Interviewer: The target is a DUF7336 domain-containing protein from Lysobacter: MSKVFILHHLHVVPGGDEDVKLLGVYNSDSRAREAVARFNKQLGFRDLPGIVAPGSETVEGFHITEYELDEDVQGWADGYVSG

The starting binder is a nanobody: QVQLVESGGGLVQAGGSLRLSCAASGRTLRPITMAWFRQAPGKEREFVAAVNIFGPIRYADSVKGRFTISRDNAKNTVFLQMNSLKPEDTAVYYCAAVYYSTRDFRPEDFDYWGQGTQVTVSS

The two are predicted to dock like this:
Amino acid sequence: MSKVFILHHLHVVPGGDEDVKLLGVYNSDSRAREAVARFNKQLGFRDLPGIVAPGSETVEGFHITEYELDEDVQGWADGYVSG
Amino acid sequence: QVQLVESGGGLVQAGGSLRLSCAASGRTLRPITMAWFRQAPGKEREFVAAVNIFGPIRYADSVKGRFTISRDNAKNTVFLQMNSLKPEDTAVYYCAAVYYSTRDFRPEDFDYWGQGTQVTVSS
């Protein structure tokens, strides 16, 4: 199985901007959840300690996302850098 | 509430190309996952492609190598570039969105839907 699980934390700051932190890369969902258990006690994360899932009332918190190894993450309309 | 508006559908000859667009509006936060589904007459709505704001992309096996999903960095817009179109691709194409990461791309996993755009591929 060539999949990894990436853990991000999303916080919406005053003004509506998103603060997204990459916290780790794990070889299983359970390893990522163990990492959530470590991070959700820390200052800056413990106020938004949940894993965002179906039924969640907010997008803020931890996000576990499955990636294929050796696959490009191609969601860009172009590769242009404007600033 | 989020509104999704598709555009770019039409009639095209087999082997041709179309580019679909889906714009999300109504909330300042962009959806976590945006996807394309399609439905041919008499069939169930089926998954085509999805993109997640954290990076992952998924395609249905039937469109891999022919369709490309992408997004506009500056806007809440997702595109579906459809190349090498076949009559079997004829369907109403729907944009869908949800505010979490999903690994199962079933219609019931998506909370918001567009009105659909017709794509017709003639032989």

Where do they meet?

Designer: On target strands bearing H8, L10, V20, H63 and T65, flanked by a loop from V52 to V59 and another around Q74. The binder's CDR2 lies against the strands, CDR3 reaches the first loop, and its R30 and R103 form salt bridges with target E18 and D29. Numbering is sequential along each chain, and substitutions always refer to the binder. All structures and binding effects here come from computation, not laboratory measurement.

Interviewer: What does G55R do to predicted affinity?

Designer: It reduces it. The CDR2 glycine only grazes target Y67 and V73, and with arginine the complex cannot be modelled reliably. There may be little room for a side chain.

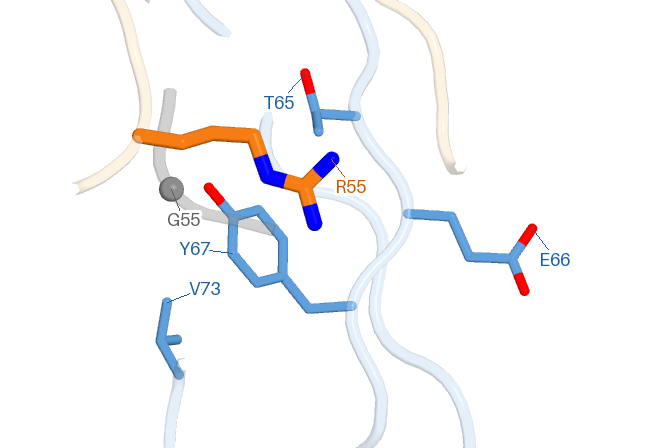
G55R near target Y67 and V73, with the old side chain gray, the new one orange and target residues blue. Here and below, any dashes link polar atoms that lie close in one sampled model; a bond that most other predictions lack is treated as absent in the text.

Interviewer: In what direction, if any, does Y100Q move predicted binding?

Designer: Downward. This CDR3 tyrosine rests on target A53 and P54, while the glutamine variant has no dependable pose. That nonpolar patch probably prefers a ring to a flexible amide.

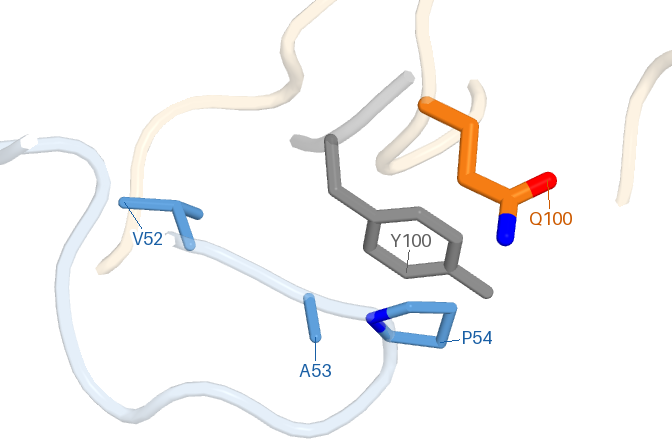
Y100Q beside target V52, A53 and P54.

Interviewer: Does F54H raise, lower or preserve predicted binding?

Designer: It lowers it. Binder F54, in CDR2, sits against target H8, V20 and H63 and makes a backbone hydrogen bond with Y67. Histidine leaves the placement uncertain, perhaps because its ring is smaller and more polar.

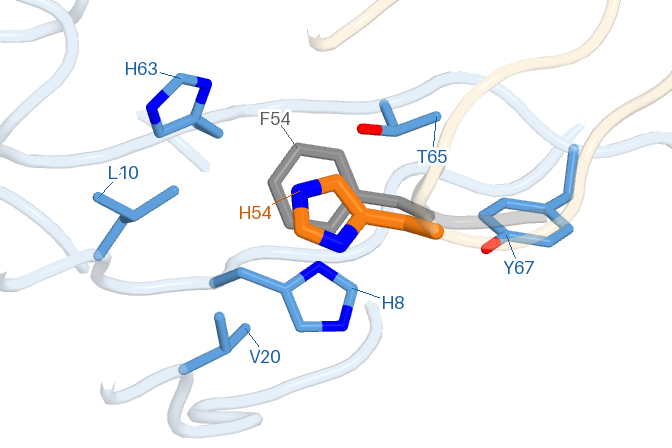
F54H among target H8, V20, H63 and Y67.

Interviewer: Is the predicted effect of I53F positive, negative or null?

Designer: Positive. The CDR2 isoleucine hardly reaches target L10, whereas phenylalanine lies against L10, E18 and V20. The larger ring seems to cover nonpolar surface that was underused. This variant becomes the parent.

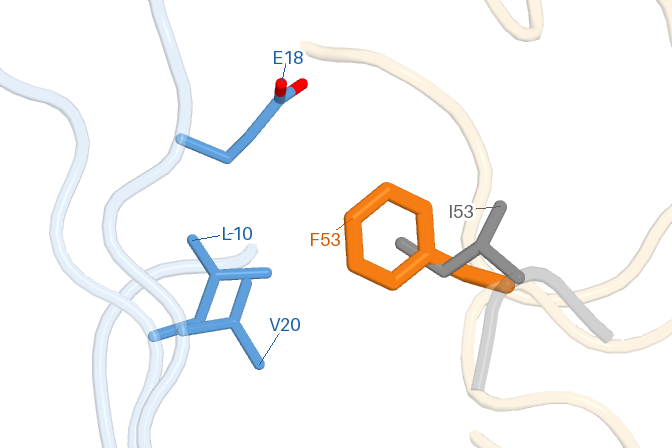
I53F beside target L10, E18 and V20.

Interviewer: Is the Y99N variant predicted to outperform that parent?

Designer: Yes, it is. Tyrosine at this CDR3 position leans on target V59. Asparagine keeps that contact, adds T58 and hydrogen-bonds to the backbone of target S56. A short amide appears well matched to the loop's exposed backbone, and Y99N is carried forward.

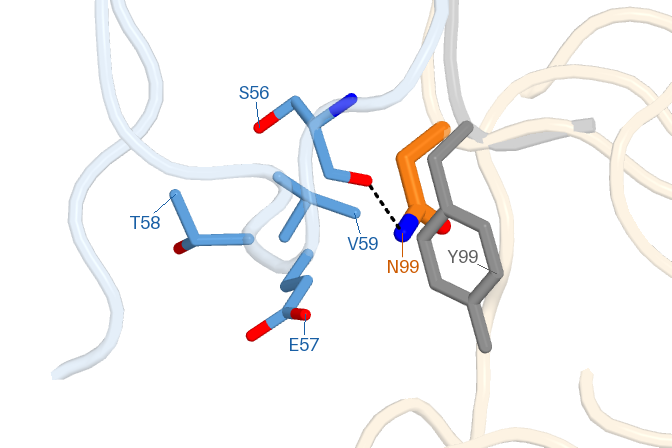
Y99N along target S56, T58 and V59.

Interviewer: How does I32T rate in the model: helps, hurts or neutral?

Designer: It hurts. In CDR1, I32 spans target V59 and H63, but threonine retains only H63. The smaller, more polar side chain likely gives up useful hydrophobic contact.

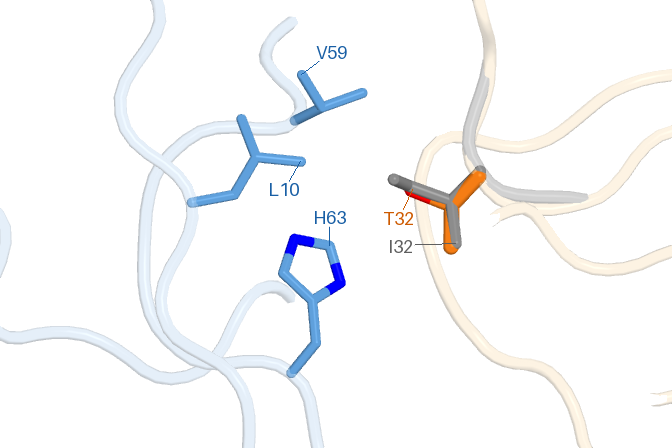
I32T near target V59 and H63.

Interviewer: What do I32F and F54W together do to predicted affinity?

Designer: They reduce it sharply. The original residues both touch target H63, and between them cover H8, L10, V20 and V59. With both enlarged, no trustworthy pose emerges. Crowding is plausible, though neither substitution can be blamed alone.

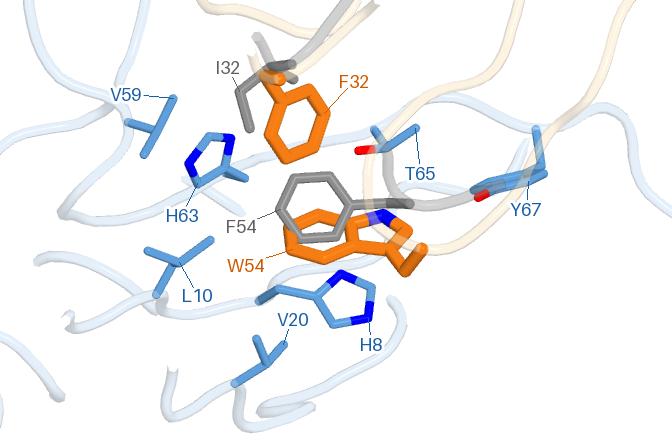
I32F and F54W around target H8, V20, V59 and H63.

Interviewer: Which way, if any, does Y100F move modelled binding?

Designer: It stays about level. Both rings cover target V52, A53 and P54, so the hydroxyl looks dispensable. Binder R71 gains backbone hydrogen bonds to target G75 and A77, and binder N73 meets target V81, without net benefit. The parent keeps tyrosine.

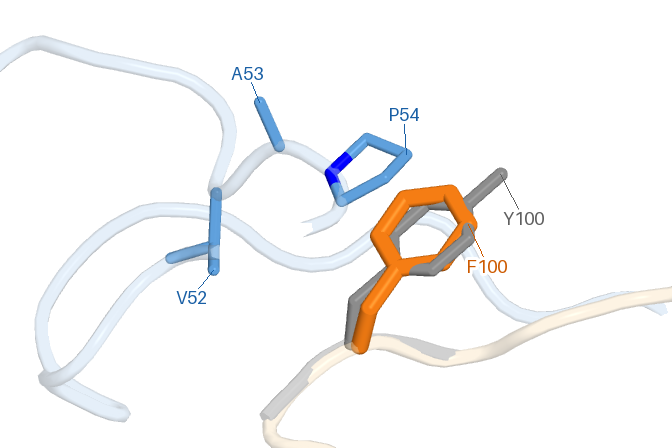
Y100F against target V52, A53 and P54.

Interviewer: Does T28R raise, lower or preserve expected binding?

Designer: It lowers it. The CDR1 threonine brushes target E57 and V59. Arginine finds no lasting partner, and binder N99 loses target T58, so the cost may be indirect.

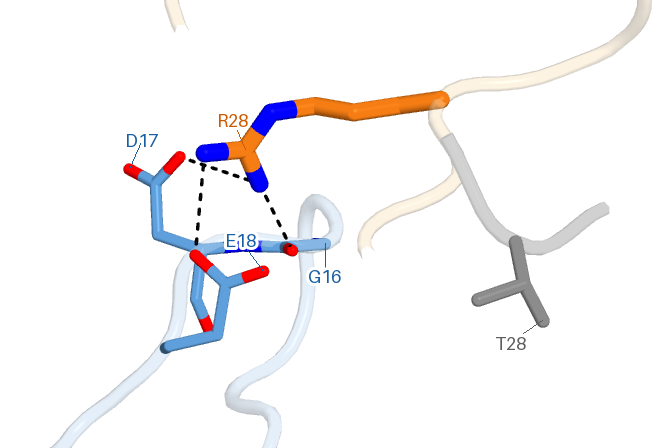
T28R near target G16, D17 and E18, with the old binder superimposed on the new pose.

Interviewer: Is the computed effect of N99K positive, negative or null?

Designer: Strongly negative. Lysine keeps target V59, but loses T58 and hydrogen-bonds to the backbone of E57 instead of S56. Binder L29 gains target V12 and V59, while binder R30 and F53 lose packing against target E18 and L10, respectively. The longer, charged side chain may unsettle the wider fit.

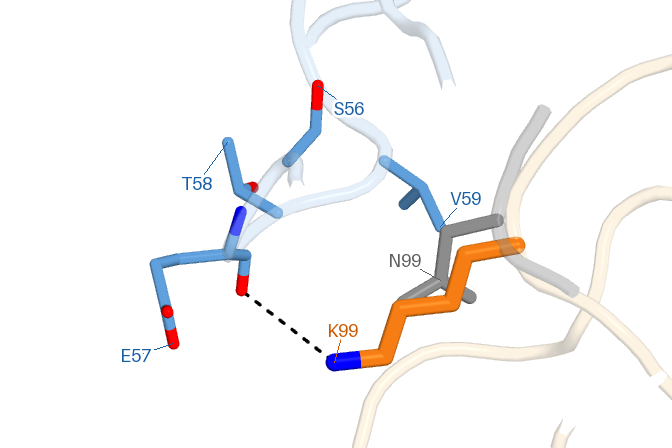
N99K along target S56, E57, T58 and V59.

Interviewer: Is a variant with F54M and R103Q predicted to beat the parent?

Designer: No, it falls far short, and its pose is unreliable. The pair removes both the ring against the target strands and the CDR3 arginine that contacts target F5 and E66 and pairs with D29. Either loss could matter.

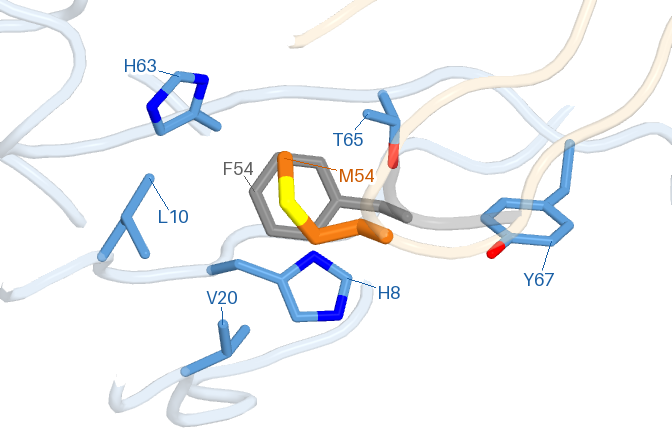
F54M among target H8, L10, V20 and H63.

Interviewer: Do Y100W and S101F help, hurt or stay neutral in the prediction?

Designer: They hurt badly. Tryptophan keeps target A53 and P54 but loses V52. Phenylalanine touches target T65 and E66, but cannot make serine's hydrogen bond to T65. Binder N99 also lets go of target S56 and T58, and binder R103 of target F5. The combined bulk may distort CDR3.

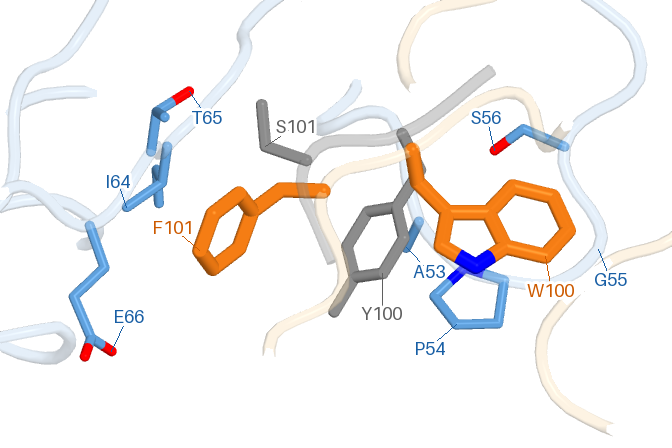
Y100W and S101F near target A53, P54, T65 and E66.

Interviewer: What do T33D and I57L do to expected affinity?

Designer: They raise it. Binder position 33, in CDR1, has no persistent target contact either way, and leucine in CDR2 rests on target Q74 as isoleucine does. Binder L29 gains target V59, while binder R103 loses target E66. These contacts don't explain the gain or say which substitution supplies it. Both enter the parent.

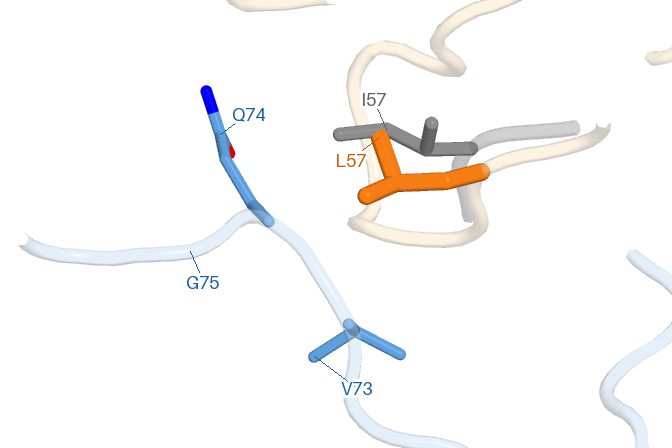
I57L beside target V73, Q74 and G75.

Interviewer: In what direction do T28S and I32L move predicted binding?

Designer: Steeply downward, with no credible pose. Binder T28 has no regular contact in this parent, while I32 spans target V59 and H63. Leucine's different branching could fit poorly there, but the serine's effect cannot be separated out.

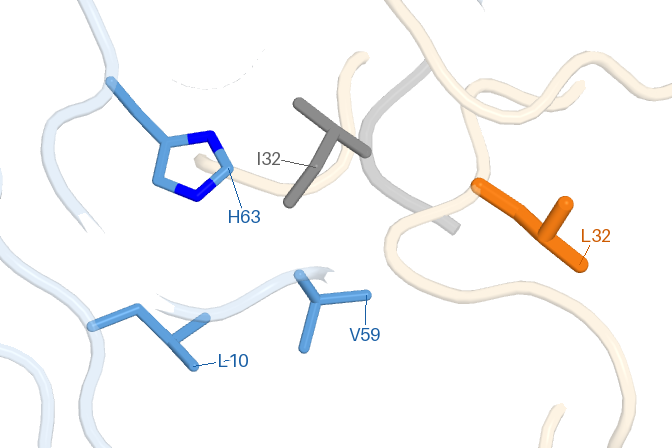
I32L near target L10, V59 and H63.

Interviewer: Do F54E and Y112N raise, lower or preserve modelled binding?

Designer: They lower it greatly. Glutamate touches and hydrogen-bonds to target H8, but loses phenylalanine's contacts with V20, H63 and Y67. In CDR3, asparagine drops tyrosine's faint contact with target S56 and E57. The binder shifts, gaining other contacts at target H63 and V73 but losing some at E18, T65 and Q74. A charge probably substitutes poorly for the ring, although two residues change here.

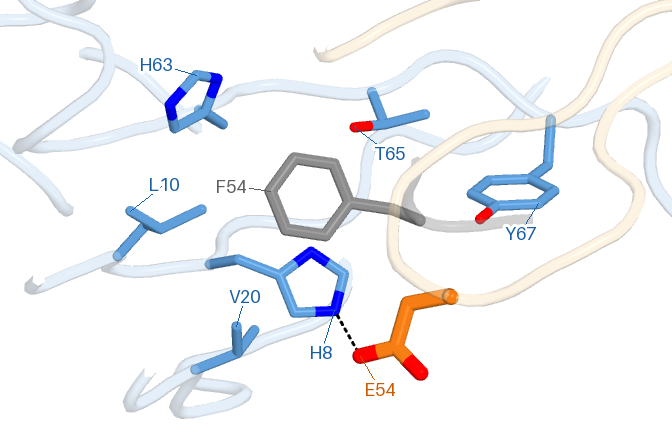
F54E among target H8, V20, H63 and Y67.

Interviewer: Is the predicted effect of F54V positive, negative or null?

Designer: Heavily negative, and the binder's position becomes uncertain. Valine is nonpolar but presumably too short to span target H8, V20 and H63. Together with the histidine result, this suggests that both size and hydrophobicity matter.

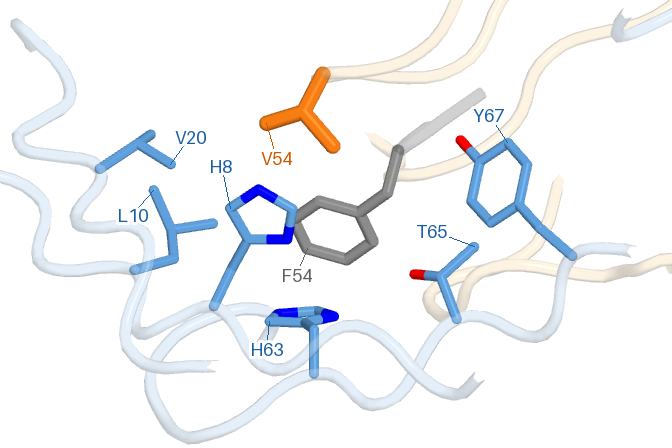
F54V among target H8, V20, H63 and Y67.

Interviewer: Is the L57S variant expected to outperform the parent?

Designer: No, it underperforms. Leucine rests on target Q74, while serine only skims Q74 and G75. Binder G55 moves its backbone hydrogen bond from target Q74 to G75, and binder L29 loses target V59. New contacts from binder V51 and S70 to target G75 and A77 apparently cannot replace the larger side chain's support.

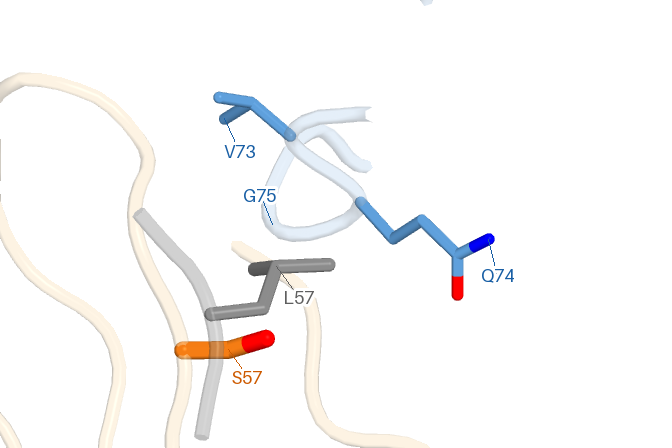
L57S beside target Q74 and G75.

Interviewer: How does the model rate Y100E: helps, hurts or neutral?

Designer: It hurts. Glutamate touches the same target V52, A53 and P54 as tyrosine, so the contacts alone give no explanation. Placing a charge against nonpolar side chains is likely costly.

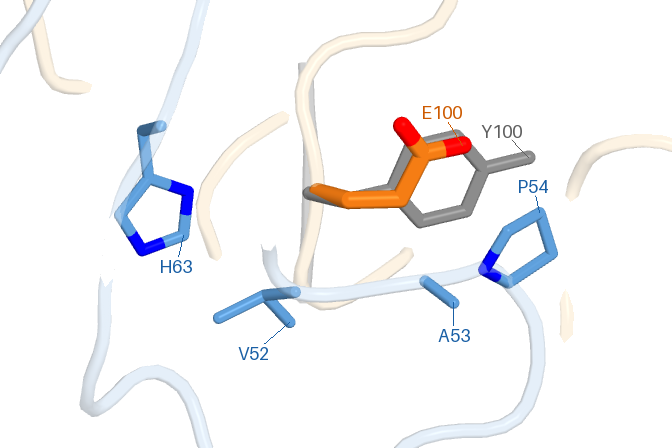
Y100E against target V52, A53 and P54.

Interviewer: What does G55H do to computed affinity?

Designer: It reduces it severely. In the parent, this glycine makes a backbone-to-backbone hydrogen bond with target Q74, and with histidine no convincing pose is found. As with arginine, a bulky side chain may block the close approach or disfavor the loop's shape.

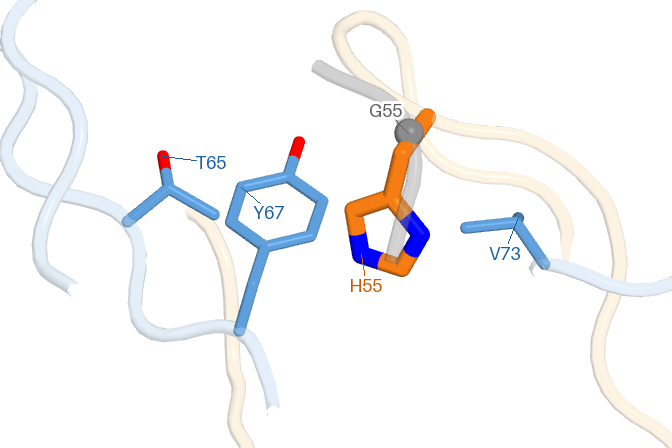
G55H near target T65, Y67 and V73.

Interviewer: Which design comes out best overall?

Designer: The one carrying T33D, I53F, I57L and Y99N. It is predicted to bind far better than the start, with a confidently modelled interface: QVQLVESGGGLVQAGGSLRLSCAASGRTLRPIDMAWFRQAPGKEREFVAAVNFFGPLRYADSVKGRFTISRDNAKNTVFLQMNSLKPEDTAVYYCAAVNYSTRDFRPEDFDYWGQGTQVTVSS

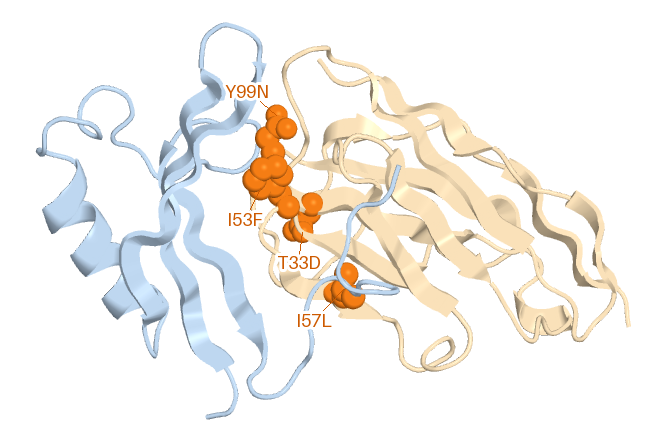
The final complex, with the target pale blue, the binder pale orange and side chains that differ from the start as orange spheres.

Interviewer: So what does this target want from a binder?

Designer: The predictions favor phenylalanines at binder positions 53 and 54, covering target H8, L10, V20 and H63, with isoleucine at 32 spanning target V59 and H63. They favor glycine at binder 55 and a branched nonpolar residue at 57, both against target Q74. Leucine there is supported only together with D33.

In CDR3, they favor asparagine at 99 for the backbone of target S56, and tyrosine or phenylalanine at 100 for target V52, A53 and P54. The best model also keeps binder S101 hydrogen-bonded to target T65, and binder R30 and R103 paired with target E18 and D29, though none of these is varied alone.

On the binder, the predictions argue against replacing F54, adding bulk at 55, shrinking 32 or 57 to small polar residues, putting arginine at 28 or lysine at 99, and trading the ring at 100 for a flexible polar or charged side chain.